The target is a PRC-barrel domain-containing protein from an Acidimicrobiia bacterium, possibly a single domain of it.

Target sequence: MNVSELLGKPVLDLSTATTVGRIDDVVLDVPGRRLHGLRVGKSTGAGEWLAWDDIKAVGSDAVTIDAVDRVGAIPAELPGCWLRGDKALGGRVLSDGGRELGSLTDIDLDAESGALQSVVLGDRRLEADSLQGIGTYATVVRDPADR

The site considered here combines strands with loops, including target residues 74–84, 94–98 and 132–140. The binder is a 65-residue minibinder, initially with no reliable pose on the target.

Starting binder: MTELKIVKFEPLKKGRVQVWLEINGVPREVIVTLVQLVELHNIIDGYESRPDVVREVEKILKESR

The two are predicted to dock like this:
Amino acid sequence: MNVSELLGKPVLDLSTATTVGRIDDVVLDVPGRRLHGLRVGKSTGAGEWLAWDDIKAVGSDAVTIDAVDRVGAIPAELPGCWLRGDKALGGRVLSDGGRELGSLTDIDLDAESGALQSVVLGDRRLEADSLQGIGTYATVVRDPADR
Amino acid sequence: MTELKIVKFEPLKKGRVQVWLEINGVPREVIVTLVQLVELHNIIDGYESRPDVVREVEKILKESR
């Protein structure tokens, strides 16, 4: 799956069989190479935060949770920026030597583990292990010309 | 209230960046990597009045060499 597919996806509370919001943003853990958590827009829960570890499954039609109480307060500290709200998506991608490589169009994720798989720059895909940072200023990757 | 801003920055060779900061009106100069510049922007652009924001910036400045 990728981040673009997650954005707008409904969150389903399995205990009530009801939609409790829709995903409207994503935070990655770049050092940990995984999805950290999601912002749930129009949430019926107590907050807007859904940690990756509280997700039951990422399906084709919905993200499922055991109950709406898994949607809580946004943590005071996050390991990264909001990919959409901080405009990292659509932002520039730089090599670690400062060369512009293109624009960040998507991030590929493993739907079972949440692991980062690829950094997408238009038609190109770079392996997730090349990703060094994501933020409001730029996304930084290891220079593809460096072996 | 804590005032933090990146006053300016200039690229150097090999992905190094000279950065001029202001922390509560006190100027600071540092050379950082591009990754560290991204981290600084994330802290400062996401800044709200928090007691620990200066500590987060100082941590990044200690890591630069």
């Amino acid at each position: 799956m990728n981040v673009s597919e997650l954005l707008g996806k409904p969150v389903l509370d399995l205990s009530t069989a009801t939609t409790v919001g829709r995903i409207d943003d994503v935070v990655l853990d770049v050092p940990g190479r995984r999805l950290h958590g999601l912002r749930v827009g129009k949430s019926t829960g107590a907050g807007e935060w859904l940690a990756w570890d509280d997700i039951k499954a990422v399906g084709s039609d919905a993200v499922t949770i055991d109950a709406v109480d898994r949607v809580g307060a946004i943590p005071a500290e996050l390991p990264g920026c909001w990919l959409r709200g901080d405009k990292a998506l659509g932002g520039r991608v730089l090599s670690d030597g400062g060369r512009e490589l293109g624009s960040l169009t998507d991030i590929d994720l493993d739907a079972e583990s949440g692991a980062l798989q690829s950094v997408v720059l238009g038609d190109r895909r770079l392996e997730a292990d090349s990703l060094q940072g994501i933020g409001t200023y730029a996304t930084v990757v290891r220079d593809p010309a460096d072996r | 209230m804590t005032e933090l801003k990146i006053v300016k920055f200039e690229p150097l060779k090999k992905g190094r960046v000279q950065v001029w900061l202001e922390i509560n009106g006190v100027p600071r100069e540092v050379i950082v990597t591009l990754v560290q510049l991204v981290e600084l922007h994330n802290i400062i652009d996401g800044y709200e009045s928090r007691p620990d924001v200066v500590r987060e910036v100082e941590k990044i400045l200690k890591e630069s060499r």

All structures and binding outcomes here are computed predictions, with no affinity measurements behind them. Each variant is built on, and compared with, the baseline: the best design so far. Swaps are always in the binder.

## Variant 1

Val38→Phe and Asn42→Phe alter helix 1, where neither residue has defined contacts. What are they likely to do to binding?

Prediction: Likely diminish it. The pose remains uncertain, so no contact explains the loss.

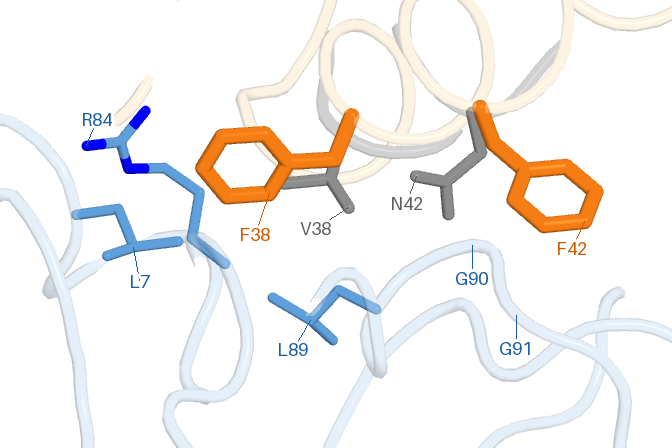
Val38→Phe and Asn42→Phe, overlaid on the new pose near target Leu7, Arg84 and Leu89, with old side chains gray, new ones orange and target residues blue. Dashes in these pictures mark polar contacts in a single prediction; only those that persist from model to model count as bonds in the text.

## Variant 2

Lys14→Arg lies in a loop and Arg55→Lys in helix 2, neither with a known partner. Would they tighten or loosen the grip on the target?

Prediction: Neither, likely. Both keep their positive charge, and the binder stays unplaced.

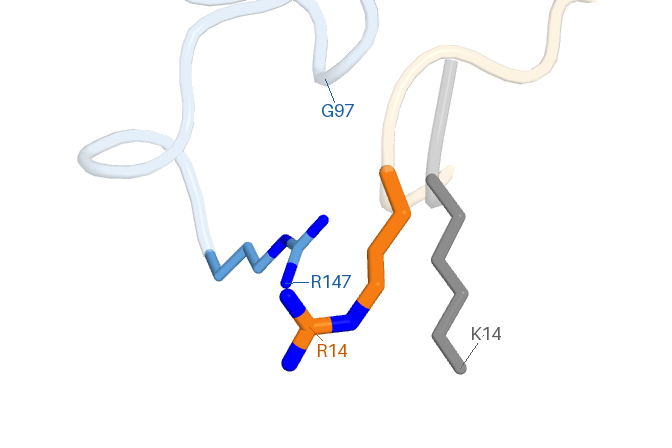
Lys14→Arg with target Gly97 and Arg147.

## Variant 3

Leu37→Ile and Asp45→Glu change helix 1 residues without established contacts. Is the pair beneficial, detrimental or neutral?

Prediction: Neutral. These conservative swaps leave the pose unresolved.

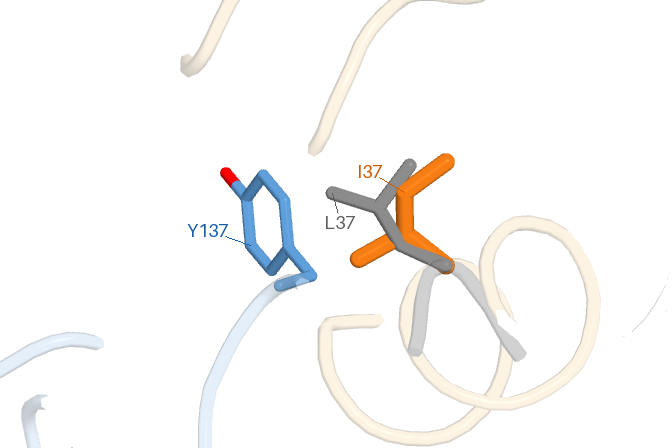
Leu37→Ile with target Tyr137.

## Variant 4

Leu37→Val shortens a side chain and Asn42→Asp adds a charge, both on the still unplaced helix 1. Is this an improvement over the baseline?

Prediction: No, it's a step backward. Without a dependable pose, the cause is unclear.

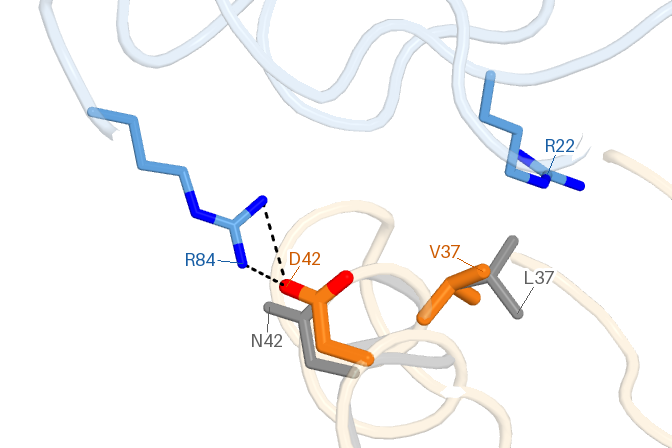
Asn42→Asp and Leu37→Val, overlaid on the new pose with target Arg22 and Arg84.

## Variant 5

Leu34→Phe and Val35→Ile enlarge helix 1 neighbours whose partners are undefined. Do they impair binding?

Prediction: Yes, modelled binding is impaired. The added hydrophobic bulk yields no convincing pose.

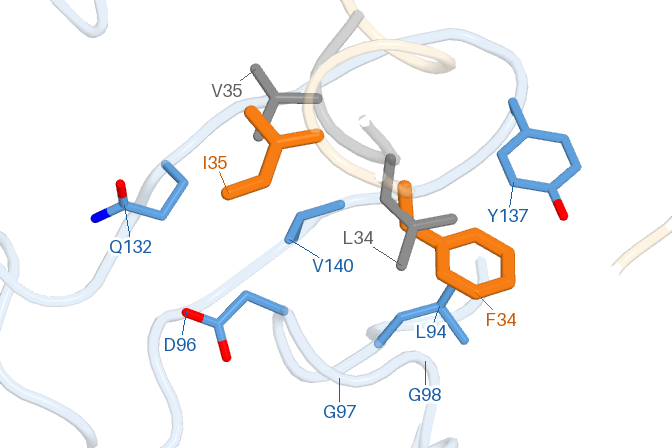
Leu34→Phe and Val35→Ile with target Leu94, Gln132, Tyr137 and Val140.

## Variant 6

Asn42→Leu in helix 1 accompanies Arg50→Gln in helix 2, again with no prior contacts to go on. What is the likely effect on binding?

Prediction: Likely a weakening, with the pose still uncertain. Asn42 has now fared poorly as Phe, Asp and Leu, though always alongside another swap.

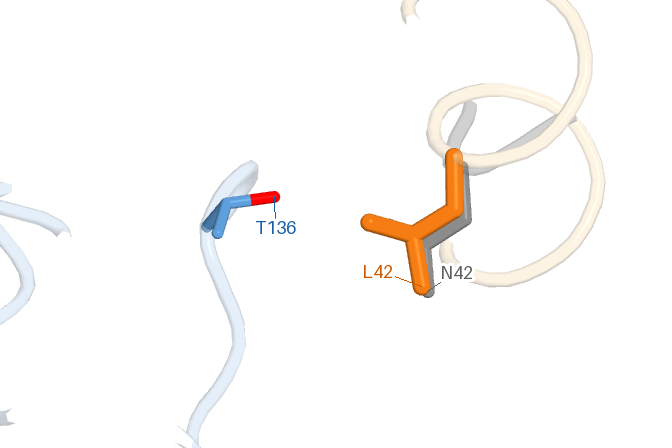
Asn42→Leu, overlaid on the new pose with target Thr136.

## Variant 7

Val35→Ile alone adds one carbon to helix 1, at a position with no assigned contacts. Would the grip tighten or loosen?

Prediction: Loosen. No pose explains why, but this swap may account for some of variant 5's loss. The starting design remains the baseline.

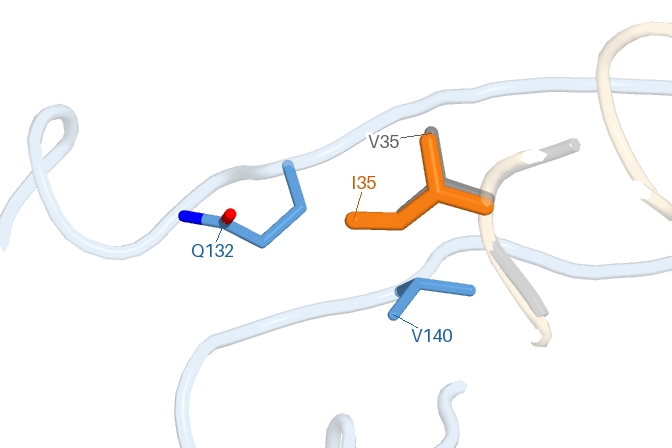
Val35→Ile with target Gln132 and Val140.

## Variant 8

His41→Tyr in helix 1 joins Glu56→Lys in helix 2; neither old residue has a defined partner. Which label fits: beneficial, detrimental or neutral?

Prediction: Beneficial. A credible pose appears, with Tyr41 against target Tyr137 and Lys56 forming a salt bridge to target Glu77. Aromatic packing and complementary charge could both help, and their shares cannot be separated. Both swaps enter the baseline.

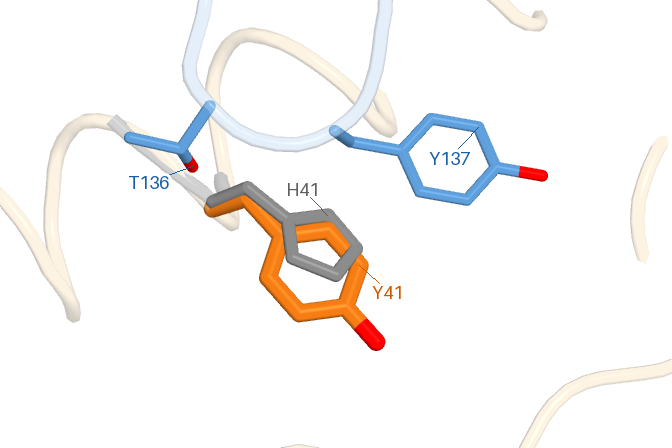
His41→Tyr with target Thr136 and Tyr137.

## Variant 9

Leu34→Ala and Asp45→Ser trim helix 1. Leu34 grazes target residues 94–98, Tyr137 and Val140, while Asp45 hydrogen-bonds to target Thr136. Does this improve on the baseline?

Prediction: No, it's a large step backward. The pose becomes unreliable, perhaps because the shorter side chains cannot reach their partners. Either swap could be responsible.

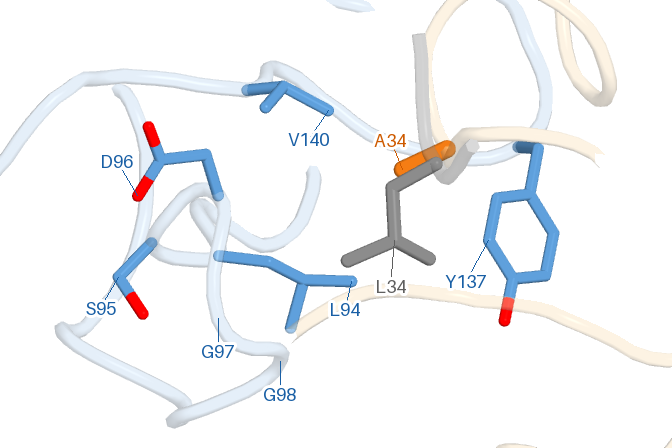
Leu34→Ala, overlaid on the baseline pose with target residues 94–98, Tyr137 and Val140.

## Variant 10

Gly15→Trp changes a loop residue whose backbone hydrogen-bonds to that of target Gly97. Does it impair binding?

Prediction: Yes, binding is expected to suffer. The binder loses its defined placement. Such a close backbone approach may leave no room for tryptophan, or may need glycine's flexibility.

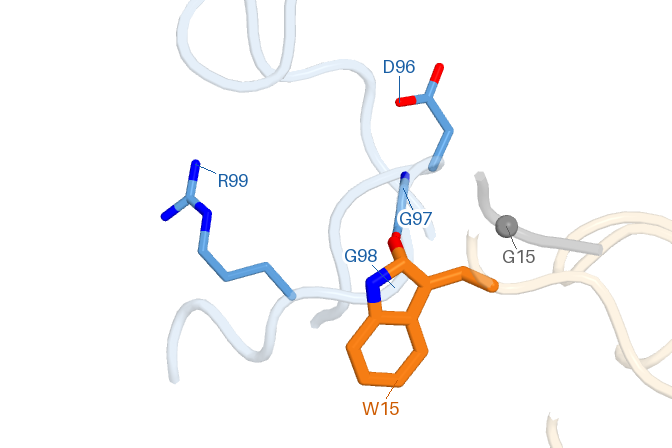
Gly15→Trp with target Asp96, Gly97, Gly98 and Arg99.

## Variant 11

Leu37→Gln replaces a helix 1 residue resting on target Tyr137, and Lys56→Phe replaces the helix 2 partner of target Glu77. What are they likely to do to binding?

Prediction: Likely diminish it. No trustworthy pose survives. Glutamine probably suits the aromatic ring less well, and phenylalanine cannot form a salt bridge, but neither is tested alone.

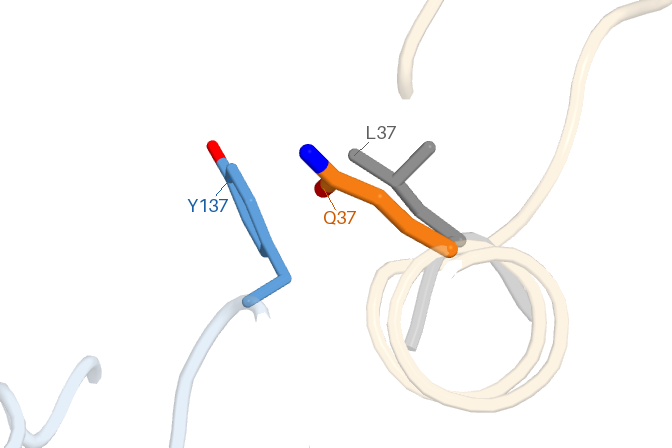
Leu37→Gln, overlaid on the baseline pose with target Tyr137.

## Variant 12

Thr2→Ser (loop), Gln36→Lys (helix 1), Asp52→Ile and Val53→Lys (both helix 2) come together. Asp52 sits near the like-charged target Glu77; the others make no lasting contact. Would the grip tighten or loosen?

Prediction: Tighten. Ile52 packs against target Ala76 and Glu77, and binder Glu48 gains a hydrogen bond to the backbone of target Leu78. The other three stay off the interface. Trading repulsion for packing is a plausible but unisolated cause. All four are kept.

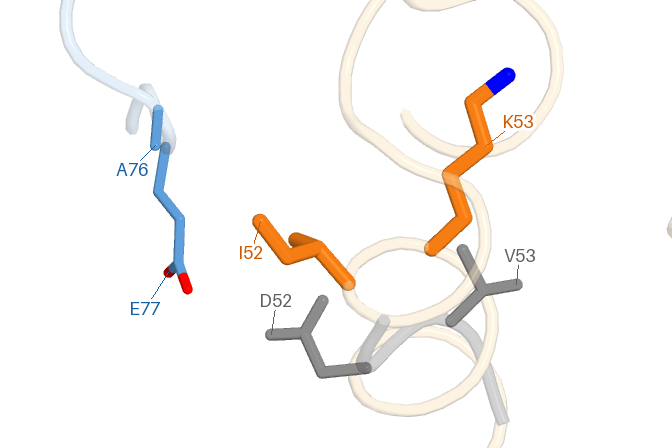
Asp52→Ile and Val53→Lys with target Ala76 and Glu77.

## Variant 13

Gln18→Arg in strand 2 and Arg50→Pro in helix 2 replace residues with no steady hold on the target. Beneficial, detrimental or neutral?

Prediction: Beneficial. Neither new residue engages the target, so the effect seems indirect, perhaps through proline stiffening the start of the helix. Binder Tyr47 gains hydrogen bonds to target Asp25 and Arg39, and binder Val38 meets target Gly133, while binder Asn42 loses its bond to the backbone of target Thr136. Both swaps carry forward.

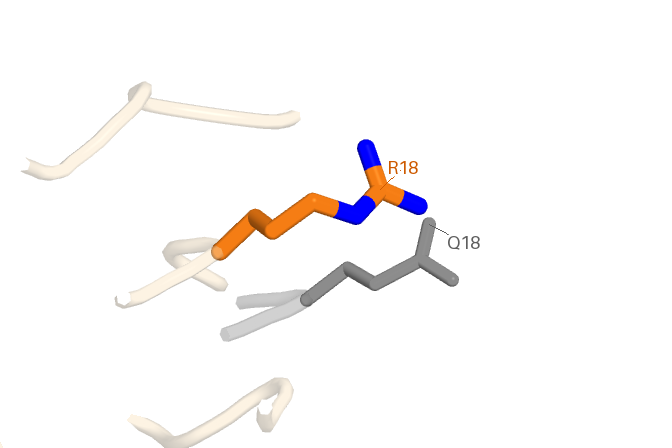
Gln18→Arg, with no target residue near enough to draw.

## Variant 14

Phe9→Leu changes a strand 1 residue lying against target Tyr137. Is it an improvement over the baseline?

Prediction: Yes, an improvement. Leu9 keeps that contact, and binder Asp45 regains its hydrogen bond to target Thr136, although binder Glu48 stops packing against target Leu78. The smaller side chain may let the surfaces settle together better. Leu9 joins the baseline.

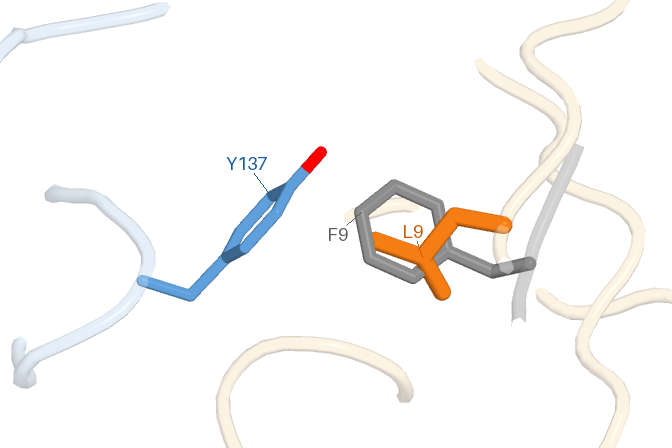
Phe9→Leu with target Tyr137.

## Variant 15

Tyr47→Asn replaces a loop residue that hydrogen-bonds to target Asp25 and leans on target Arg39 and Ile74. Does it impair binding?

Prediction: Yes, computed binding is impaired. Asn47 makes no persistent contact, presumably lacking the reach. Binder Val38 leaves target Gly133 and Ala138, and binder Asp45 loses a backbone hydrogen bond with target Arg84. Binder Asn42 regains the backbone of target Thr136, evidently without compensating.

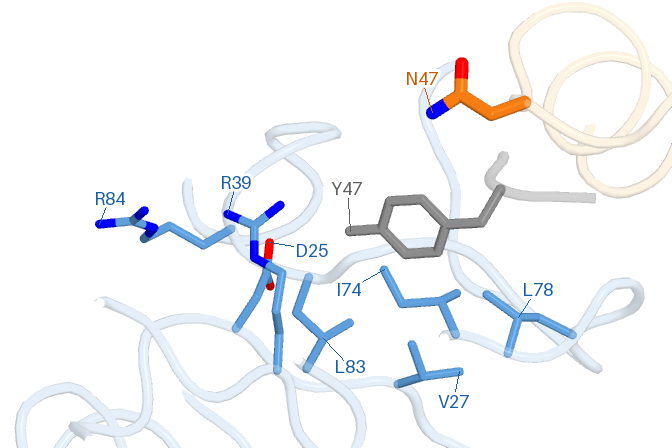
Tyr47→Asn with target Asp25, Arg39, Ile74 and Arg84.

## Variant 16

Leu9→Phe, Tyr41→Phe, Glu48→Ser and Lys56→Glu are combined. Leu9 and Tyr41 touch target Tyr137. Glu48, in a loop, and Lys56 each pack against target Glu77 and hydrogen-bond to the backbone of target Leu78. What is the likely effect on binding?

Prediction: Likely a sharp weakening. Both phenylalanines still touch target Tyr137, but Ser48 bonds to the backbone of target Ala76 instead, and Glu56 puts negative charge beside target Glu77. Binder Val38, Asp45 and Tyr47 lose their links to target Gly133, Arg84 and Asp25, respectively. Repulsion and the undoing of variant 14 probably contribute, though no swap is isolated here.

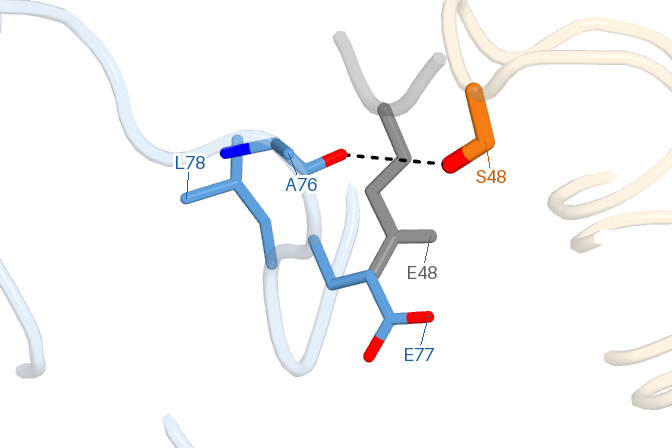
Glu48→Ser with target Ala76, Glu77 and Leu78.

## Variant 17

Tyr47→Ala removes the ring that meets target Asp25, Arg39 and Ile74, and Arg55→Ile replaces a helix 2 residue salt-bridged to target Glu77. Would the grip tighten or loosen?

Prediction: Loosen. Neither replacement holds the target. The Val38, Asp45 and Asn42 contacts in the binder shift as in variant 15, suggesting that Tyr47 helps seat helix 1. Binder Lys56 forms a salt bridge with target Glu77, but the variant still falls short.

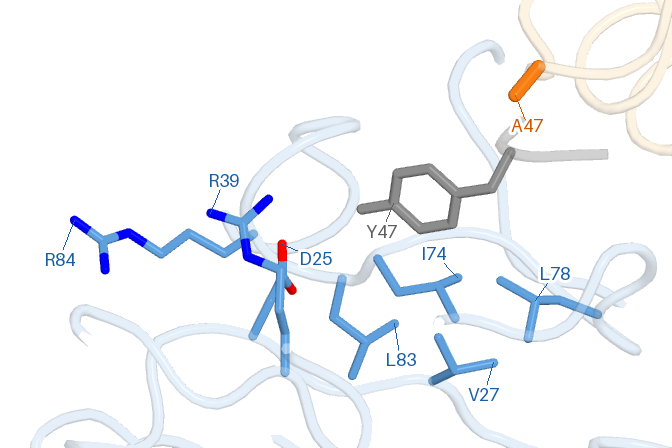
Tyr47→Ala with target Asp25, Arg39, Ile74 and Arg84.

## The design and its target

Variant 14 is the best overall, with a confidently modelled interface and far better predicted binding than the start. It carries Thr2→Ser, Phe9→Leu, Gln18→Arg, Gln36→Lys, His41→Tyr, Arg50→Pro, Asp52→Ile, Val53→Lys and Glu56→Lys.

Final binder: MSELKIVKLEPLKKGRVRVWLEINGVPREVIVTLVKLVELYNIIDGYESPPIKVRKVEKILKESR

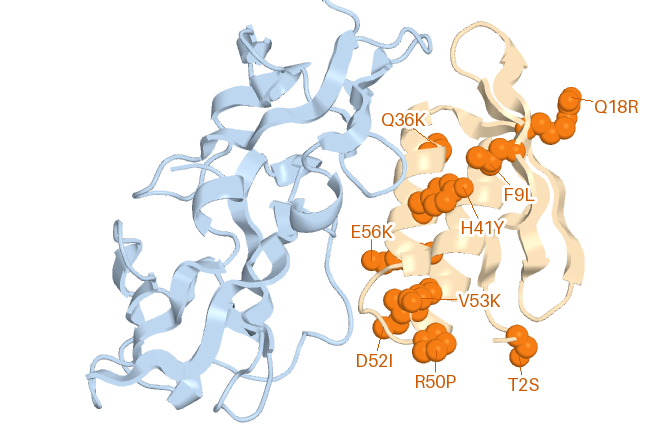
The final complex, with the target pale blue, the binder pale orange and side chains changed from the start as orange spheres.

The predictions favor surrounding target Tyr137 with hydrophobic and aromatic side chains: binder Leu9, Leu37 and Tyr41. Binder Leu34, Val35 and Val38 extend this packing across target Leu94, residues 132–134, Ala138 and Val140, and binder Glu39 rests on target Trp82. Polar binder residues add hydrogen bonds, Asn42 to the backbone of target Ile134 and Asp45 to target Thr136 and Arg84.

Around target Ala76, Glu77 and Leu78, the models prefer hydrophobic Ile52, positive Arg55 and Lys56, and Glu48 reaching the target backbone. The binder's loops do best with glycine at 15, beside target Gly97, and tyrosine at 47, spanning target Asp25, Arg39 and Ile74.

The predictions argue against bulk at binder position 15, isoleucine at 35, phenylalanine at 9 and small side chains at 47. On the weaker evidence of combined swaps, they also disfavor acids at 52 and 56, glutamine at 37, replacing Asn42, and trimming Leu34 and Asp45.